Student: The target is a Brevibacillus protein containing a copper amine oxidase-like N-terminal domain, and the binder is an antibody Fv.

Target sequence: MSVTVDNKKLVQQVFAENDVTYVTLRELADILGVTIQWDDSTQTATLIQDNYNTLKIPVGGDRFVLNGQPIPVPAKAKLYNNTILVVPLRDVAEMLECHVFFAQNRGKKSIIVVPPAFEPQQP

Starting Fv: VH: QVQLVQSGAEVKKPGASVKVSCKAFGYTFTSYWIHWVRQAPGQGLEWVGWINPGEGATRYAQKFQGRVTMTRDTSISTAYMELSRLRSDDTAVYYCARLNFGPHLRLDSWGQGTMVTVSS VL: DIQMTQSPSSVSASVGDRVTIACQASQYISDKLNWYQQRPGKAPQLLIYAISNLQSGVPSRFSGSGSGTDFTLTINSLQPEDFATYYCQQQGYTRSTFGGGTKLEIK

Predicted starting complex, target first:
């Protein structure tokens, strides 16, 4: 399977479990220009998408917090090899207002994530 | 018994502003987003935006960016939508609706609507 | 933005008929497709959410189906109270888009 975000193929952790595609949060955020903050006491990543969205992702939690609202999620963020934060791609991308496209060609799943139309963050 | 009750009809001139209220009953106001949706006479539904009453965060449809402001007063469980620089094509019924998050996103309760007429 | 296209824009039918209304998204929207019923002079009401789940109190003659970009609302054995306008809606986490509506009229 392959995942492309903003025309860049993800090369770090990409895998599927129980029909949920997981990706490395750092790689996703870097391509989208989203700032990551980590709170070790709560095991929670906070994504800051300029002045548009703030998304909190607790490791192992059954909900993410989008713009202050807890939202139940069927798939949990988790630590791969106890060090690498991986997240459910579709829910996270859509909470950051990306559009997610699926294709299947000869049994190979391909996922394309298109960033939102509003002005991207400046480096 | 979830209920959203909106303010009464408004008549405005072009260039003015209007502020519509939406008072929530029967649930915890800060736990659900309020969406605003309008409907011009004889036309379909058009999404305007949402407010998270808990933190005050908002999002507006691109068409309304720069002209709409959504606010709330949590002490009286009331959301507001203000639309400025009114034009005749802003004439519509404006609805508030509650977004239910769990687990499927849906607008499960609607206010009765507020008619806003913009005419010279 | 996601565009939602409903067809037909209006349909005439008789009590007892089976009516099918189509809704097409310009992009894949997963299961984030809802249907609303709006009777003349009234606010919209949630009818179906997540493609096929009936809202509490909605009669079983209503059903929804589809996937990805193509969705259908079906009314089996049309009743007098079903003459209304029906809207599909894509409801994402942060944005929402309605279809243009389908007006169901008595023949």

What is the site like?

Tutor: It includes a strand-and-loop stretch from Leu66 to Pro72 and a helical patch bearing Arg90, Asp91, Glu94 and Met95, with Glu97 just beyond. Binder residues carry H: or L: for heavy or light chain, target residues have no prefix, and numbering is sequential along each chain. Every structure and outcome here is predicted, not measured.

Student: In CDR-L1, L:Ser30 hydrogen-bonds to Arg90. If L:S30R were the only difference from the start, would binding remain the same?

Tutor: No, it is predicted to increase, making this variant the running best. Arginine forms salt bridges with Asp91 and Glu94, which probably outweigh lying against the similarly charged Arg90.

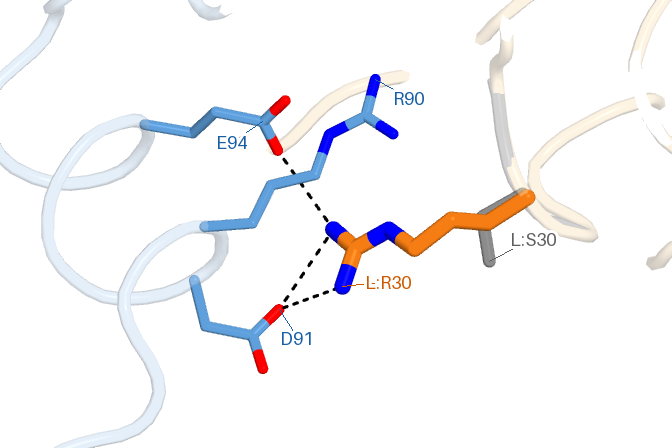
L:S30R near Arg90, Asp91 and Glu94, with the old binder overlaid on the new pose, the old side chain gray, the new orange and target residues blue. Only one of the repeated predictions is pictured each time, with dashes for its possible hydrogen bonds; the discussion ignores those that don't recur across predictions.

Student: H:Arg59 in CDR-H2 hydrogen-bonds to Asn53 and pairs with Glu97. Does H:R59Y reduce binding?

Tutor: Yes, predicted binding falls sharply. The variant cannot be placed reliably, so its contacts are unknown, but neutral tyrosine cannot replace a salt bridge.

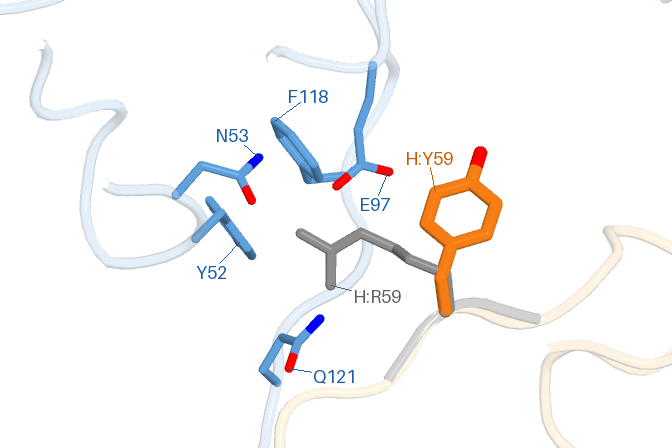
H:R59Y overlaid on the earlier pose, near Tyr52, Asn53 and Glu97.

Student: H:Trp33 in CDR-H1 rests against Gln69. Is the H:W33Q variant going to bind worse?

Tutor: No, about equally in the prediction, so tryptophan stays. Glutamine only grazes Gln69, suggesting that the large ring adds little here.

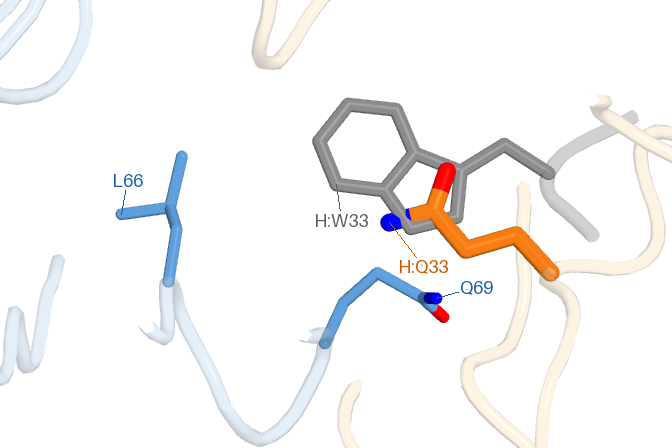
H:W33Q beside Leu66 and Gln69.

Student: H:Phe101 in CDR-H3 lies against Gln69 and Ile71. With H:F101L, would binding remain the same?

Tutor: No, it is expected to decrease. Leucine keeps the Gln69 contact but loses Ile71, perhaps because it lacks the ring's reach.

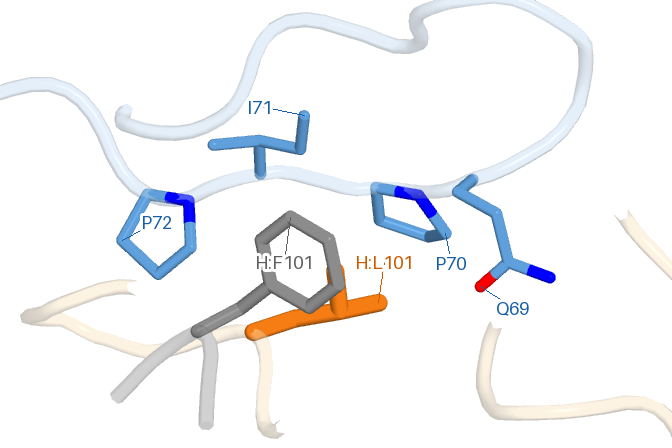
H:F101L with Gln69, Pro70, Ile71 and Pro72.

Student: L:Arg95 in CDR-L3 hydrogen-bonds to the Glu97 backbone and to His99, which it also leans on. Does L:R95Q reduce binding?

Tutor: Yes, it reduces modelled binding. Glutamine makes no lasting target contact, so arginine's length and charge probably matter near the acidic Glu97.

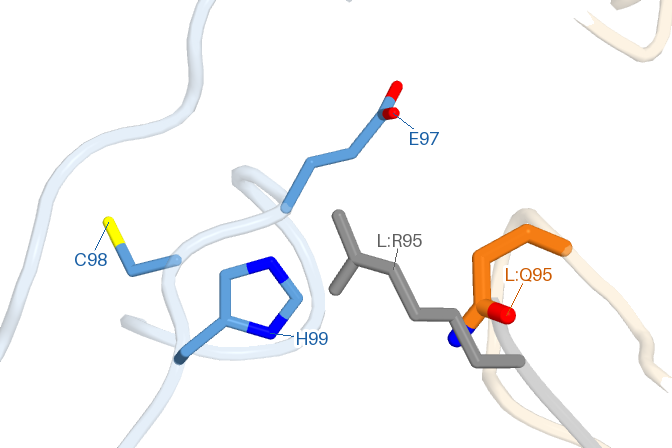
L:R95Q near Glu97, Cys98 and His99.

Student: Returning to H:Phe101 and its contacts with Gln69 and Ile71, is H:F101N going to bind worse?

Tutor: Yes, worse by prediction. Asparagine merely brushes Arg63, Gln69, Pro70 and Pro72. Together with leucine, it suggests that this surface prefers a broad, nonpolar side chain.

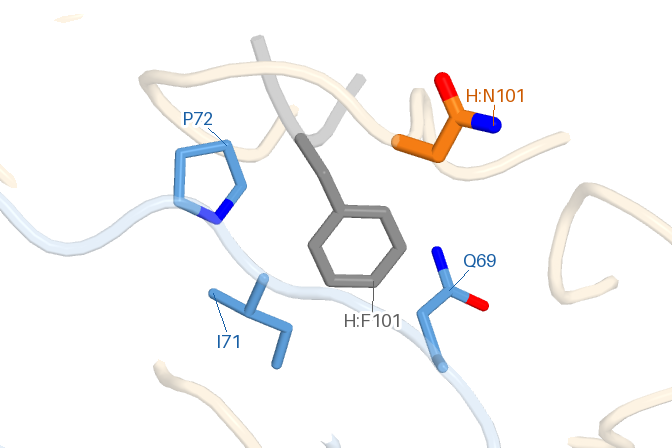
H:F101N with Gln69, Ile71 and Pro72.

Student: L:Arg30 bridges Asp91 and Glu94 beside Arg90. If L:R30Q were the only change to the running best, would binding hold?

Tutor: No, computed binding decreases. Both salt bridges disappear and glutamine only skims Arg90, so polarity apparently cannot substitute for positive charge.

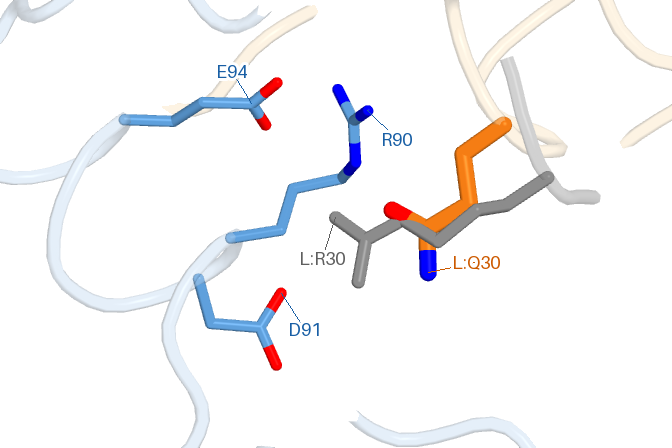
L:R30Q beside Arg90, Asp91 and Glu94.

Student: L:Tyr93 in CDR-L3 nestles against Ile71, Asp91, Glu94 and Met95, and hydrogen-bonds to Asp91. Does L:Y93I reduce binding?

Tutor: Yes, the predicted loss is large, and no dependable pose emerges. Isoleucine is hydrophobic but lacks the ring and hydroxyl that probably fit this spot.

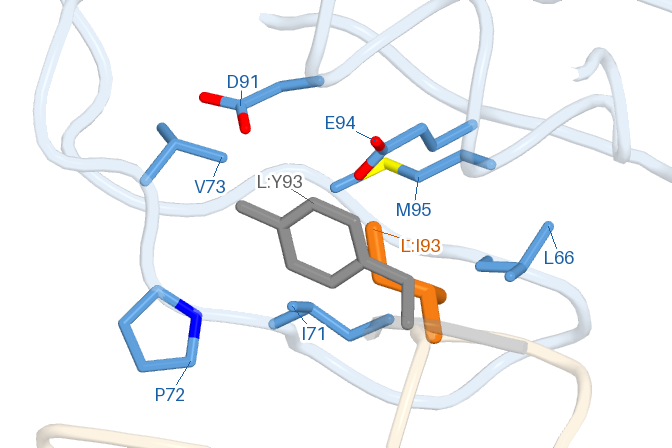
L:Y93I with Ile71, Asp91, Glu94 and Met95.

Student: L:Ile29 in CDR-L1 hardly reaches Arg90. Is the L:I29Q variant going to bind worse?

Tutor: Yes, far worse in the prediction. Glutamine has no stable target contact, and contacts elsewhere are both gained and lost, which hardly explains so large a drop. Isoleucine may support the loop's shape from within.

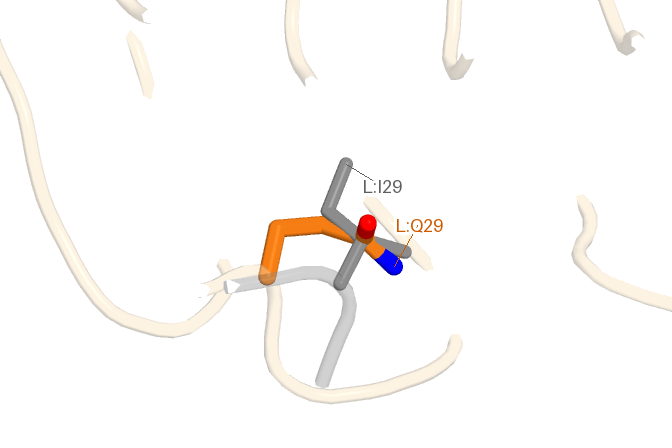
L:I29Q with the old binder overlaid on the new pose and no target residue close enough to draw.

Student: H:Asn52 in CDR-H2 lightly touches Asn67 and Gln69. With H:N52G, would binding remain the same?

Tutor: No, it is predicted to decrease. Glycine makes no steady contact, and although H:Pro53 meets Gln69, H:Glu55 loses its Asn67 contact and Gly68 hydrogen bond, while H:Phe101 leaves Ile71. Glycine may loosen the loop.

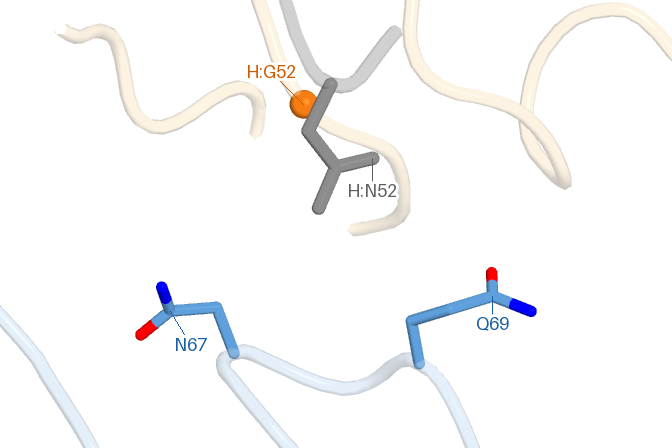
H:N52G near Asn67 and Gln69.

Student: Does L:Y93N, replacing the tyrosine that contacts Ile71, Asp91, Glu94 and Met95, reduce binding?

Tutor: Yes, computed binding drops steeply, with no trustworthy pose. Neither polar asparagine nor nonpolar isoleucine suffices, plausibly because tyrosine supplies broad packing and a hydrogen bond together.

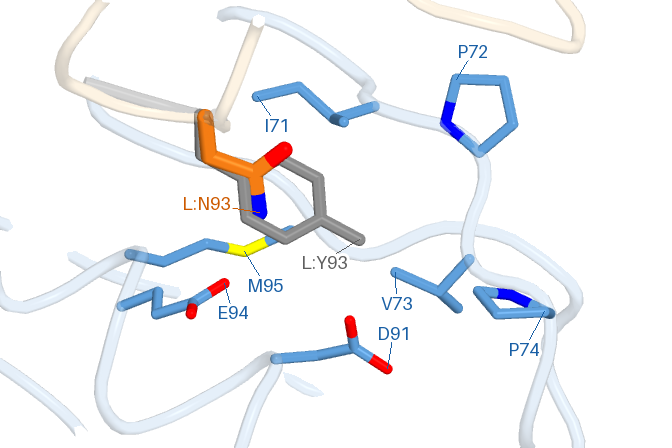
L:Y93N overlaid on the earlier pose, near Ile71, Asp91, Glu94 and Met95.

Student: L:Thr94 in CDR-L3 sits against Glu97. Is L:T94R going to bind worse?

Tutor: Yes, it is expected to bind far worse, and its placement is uncertain. Arginine complements Glu97 in charge but may be too bulky.

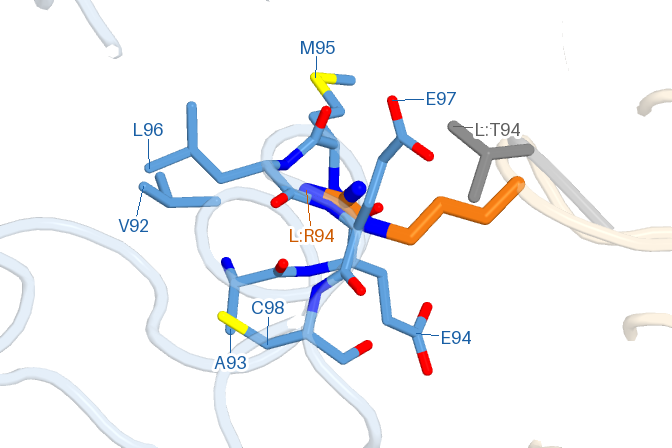
L:T94R overlaid on the earlier pose, near Glu94, Met95, Leu96 and Glu97.

Student: And with L:T94D at that same Glu97 contact, would binding remain the same?

Tutor: No, it is predicted to fall greatly, again without a reliable pose. Aspartate may repel Glu97. Since both charges fare poorly, a small neutral residue seems to fit.

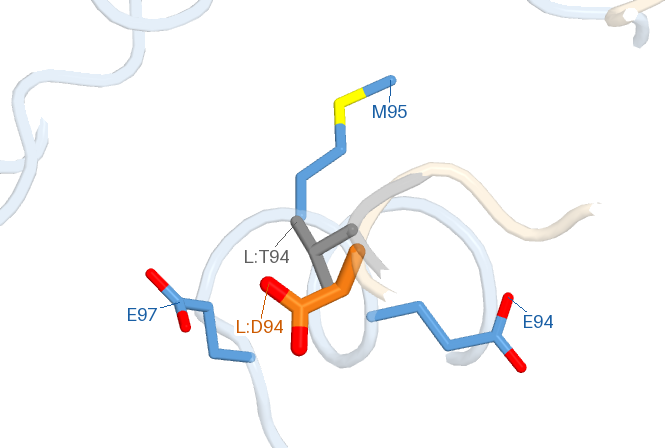
L:T94D overlaid on the earlier pose, near Glu94, Met95 and Glu97.

Student: L:Tyr28 in CDR-L1 rests on the target's Phe102, and its backbone hydrogen-bonds to Arg90. Does L:Y28E reduce binding?

Tutor: No, it increases predicted binding and joins L:S30R in the running best. Glutamate gives up Phe102, keeps the backbone bond and adds a salt bridge to Arg90. Its charge may also ease the repulsion between Arg90 and L:Arg30.

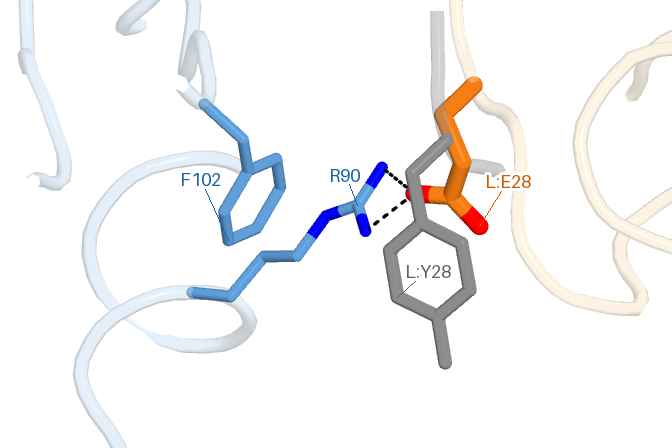
L:Y28E beside the target's Arg90 and Phe102.

Student: L:Arg30 still lies against Arg90 and pairs with Asp91 and Glu94. Is the reversal, L:R30S, going to bind worse?

Tutor: Yes, far worse as modelled. Serine scarcely contacts Arg90, both bridges vanish, and H:Arg59 loses its hydrogen bonds to Tyr52 and Asn53. L:Glu28 apparently cannot stand in for the arginine.

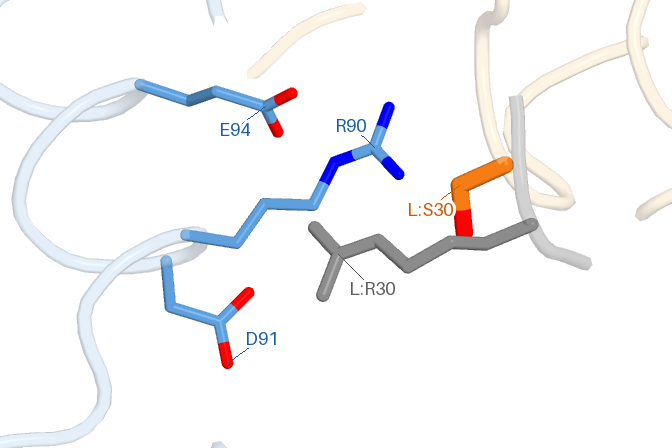
L:R30S with Arg90, Asp91 and Glu94.

Student: H:Leu105 in CDR-H3 has no persistent target contact. With H:L105M, would binding remain the same?

Tutor: Yes, predicted binding is about the same, and leucine stays. Methionine does not engage the target either, which probably explains why this conservative swap matters little.

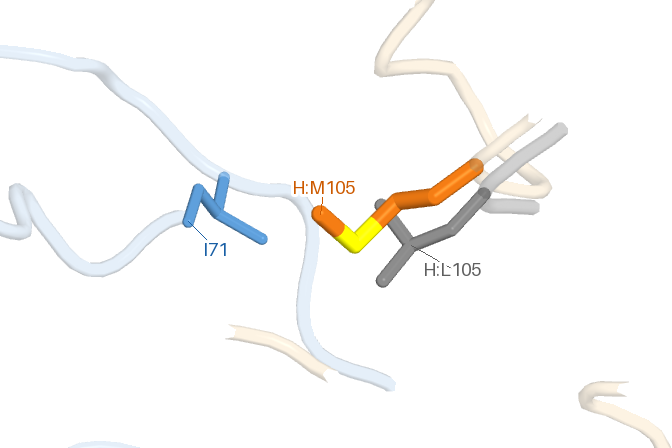
H:L105M near Ile71.

Student: In the current running best, H:Trp33 touches Leu66 and Gln69. Does H:W33Q reduce binding here?

Tutor: No, computed binding increases, and the swap is kept. Glutamine lies against Gln69 and makes a backbone hydrogen bond to it. H:Phe101 gains Pro70, while H:Ser31 and H:Glu55 lose contacts. The smaller side chain may let the heavy chain settle differently. This swap is neutral without L:Y28E, so its benefit appears to depend on that background.

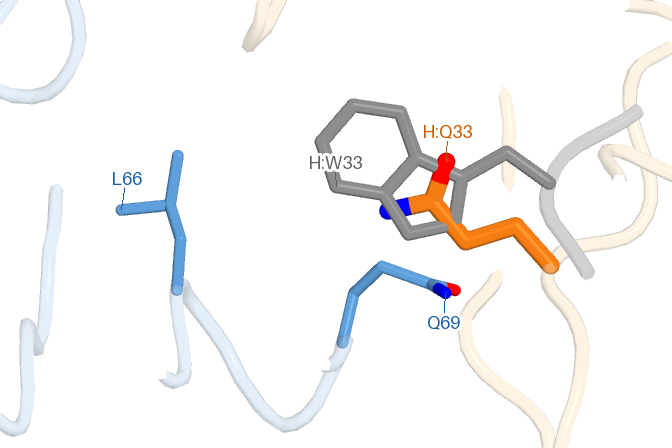
H:W33Q with Leu66 and Gln69.

Student: Which design is best overall?

Tutor: The one carrying L:S30R + L:Y28E + H:W33Q. It is predicted to bind far better than the start, with moderate confidence in its interface.

Its sequence: VH: QVQLVQSGAEVKKPGASVKVSCKAFGYTFTSYQIHWVRQAPGQGLEWVGWINPGEGATRYAQKFQGRVTMTRDTSISTAYMELSRLRSDDTAVYYCARLNFGPHLRLDSWGQGTMVTVSS VL: DIQMTQSPSSVSASVGDRVTIACQASQEIRDKLNWYQQRPGKAPQLLIYAISNLQSGVPSRFSGSGSGTDFTLTINSLQPEDFATYYCQQQGYTRSTFGGGTKLEIK

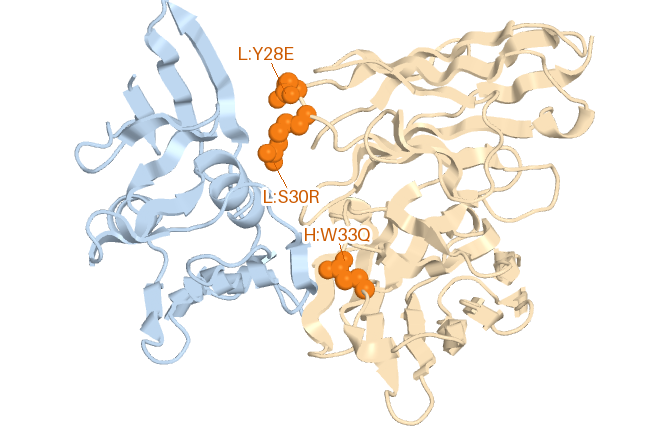
The whole final complex, with the target pale blue, the binder pale orange and side chains that differ from the start as orange spheres.

Student: What does this target want from a binder?

Tutor: The predictions favor matched charges at the helix, with L:Arg30 facing Asp91 and Glu94, and L:Glu28 facing Arg90. Around Glu97 they favor the long, positive H:Arg59 and L:Arg95 alongside the small, neutral L:Thr94. Aromatic rings carry the packing, L:Tyr93 between Ile71 and the helix, and H:Phe101 against Pro70 and Pro72. Once L:Glu28 is present, the polar H:Gln33 suits Gln69.

They disfavor removing those arginines, shrinking either ring, or putting a charge in place of L:Thr94. They also favor keeping L:Ile29 and H:Asn52, which touch the target little but may hold their loops in shape.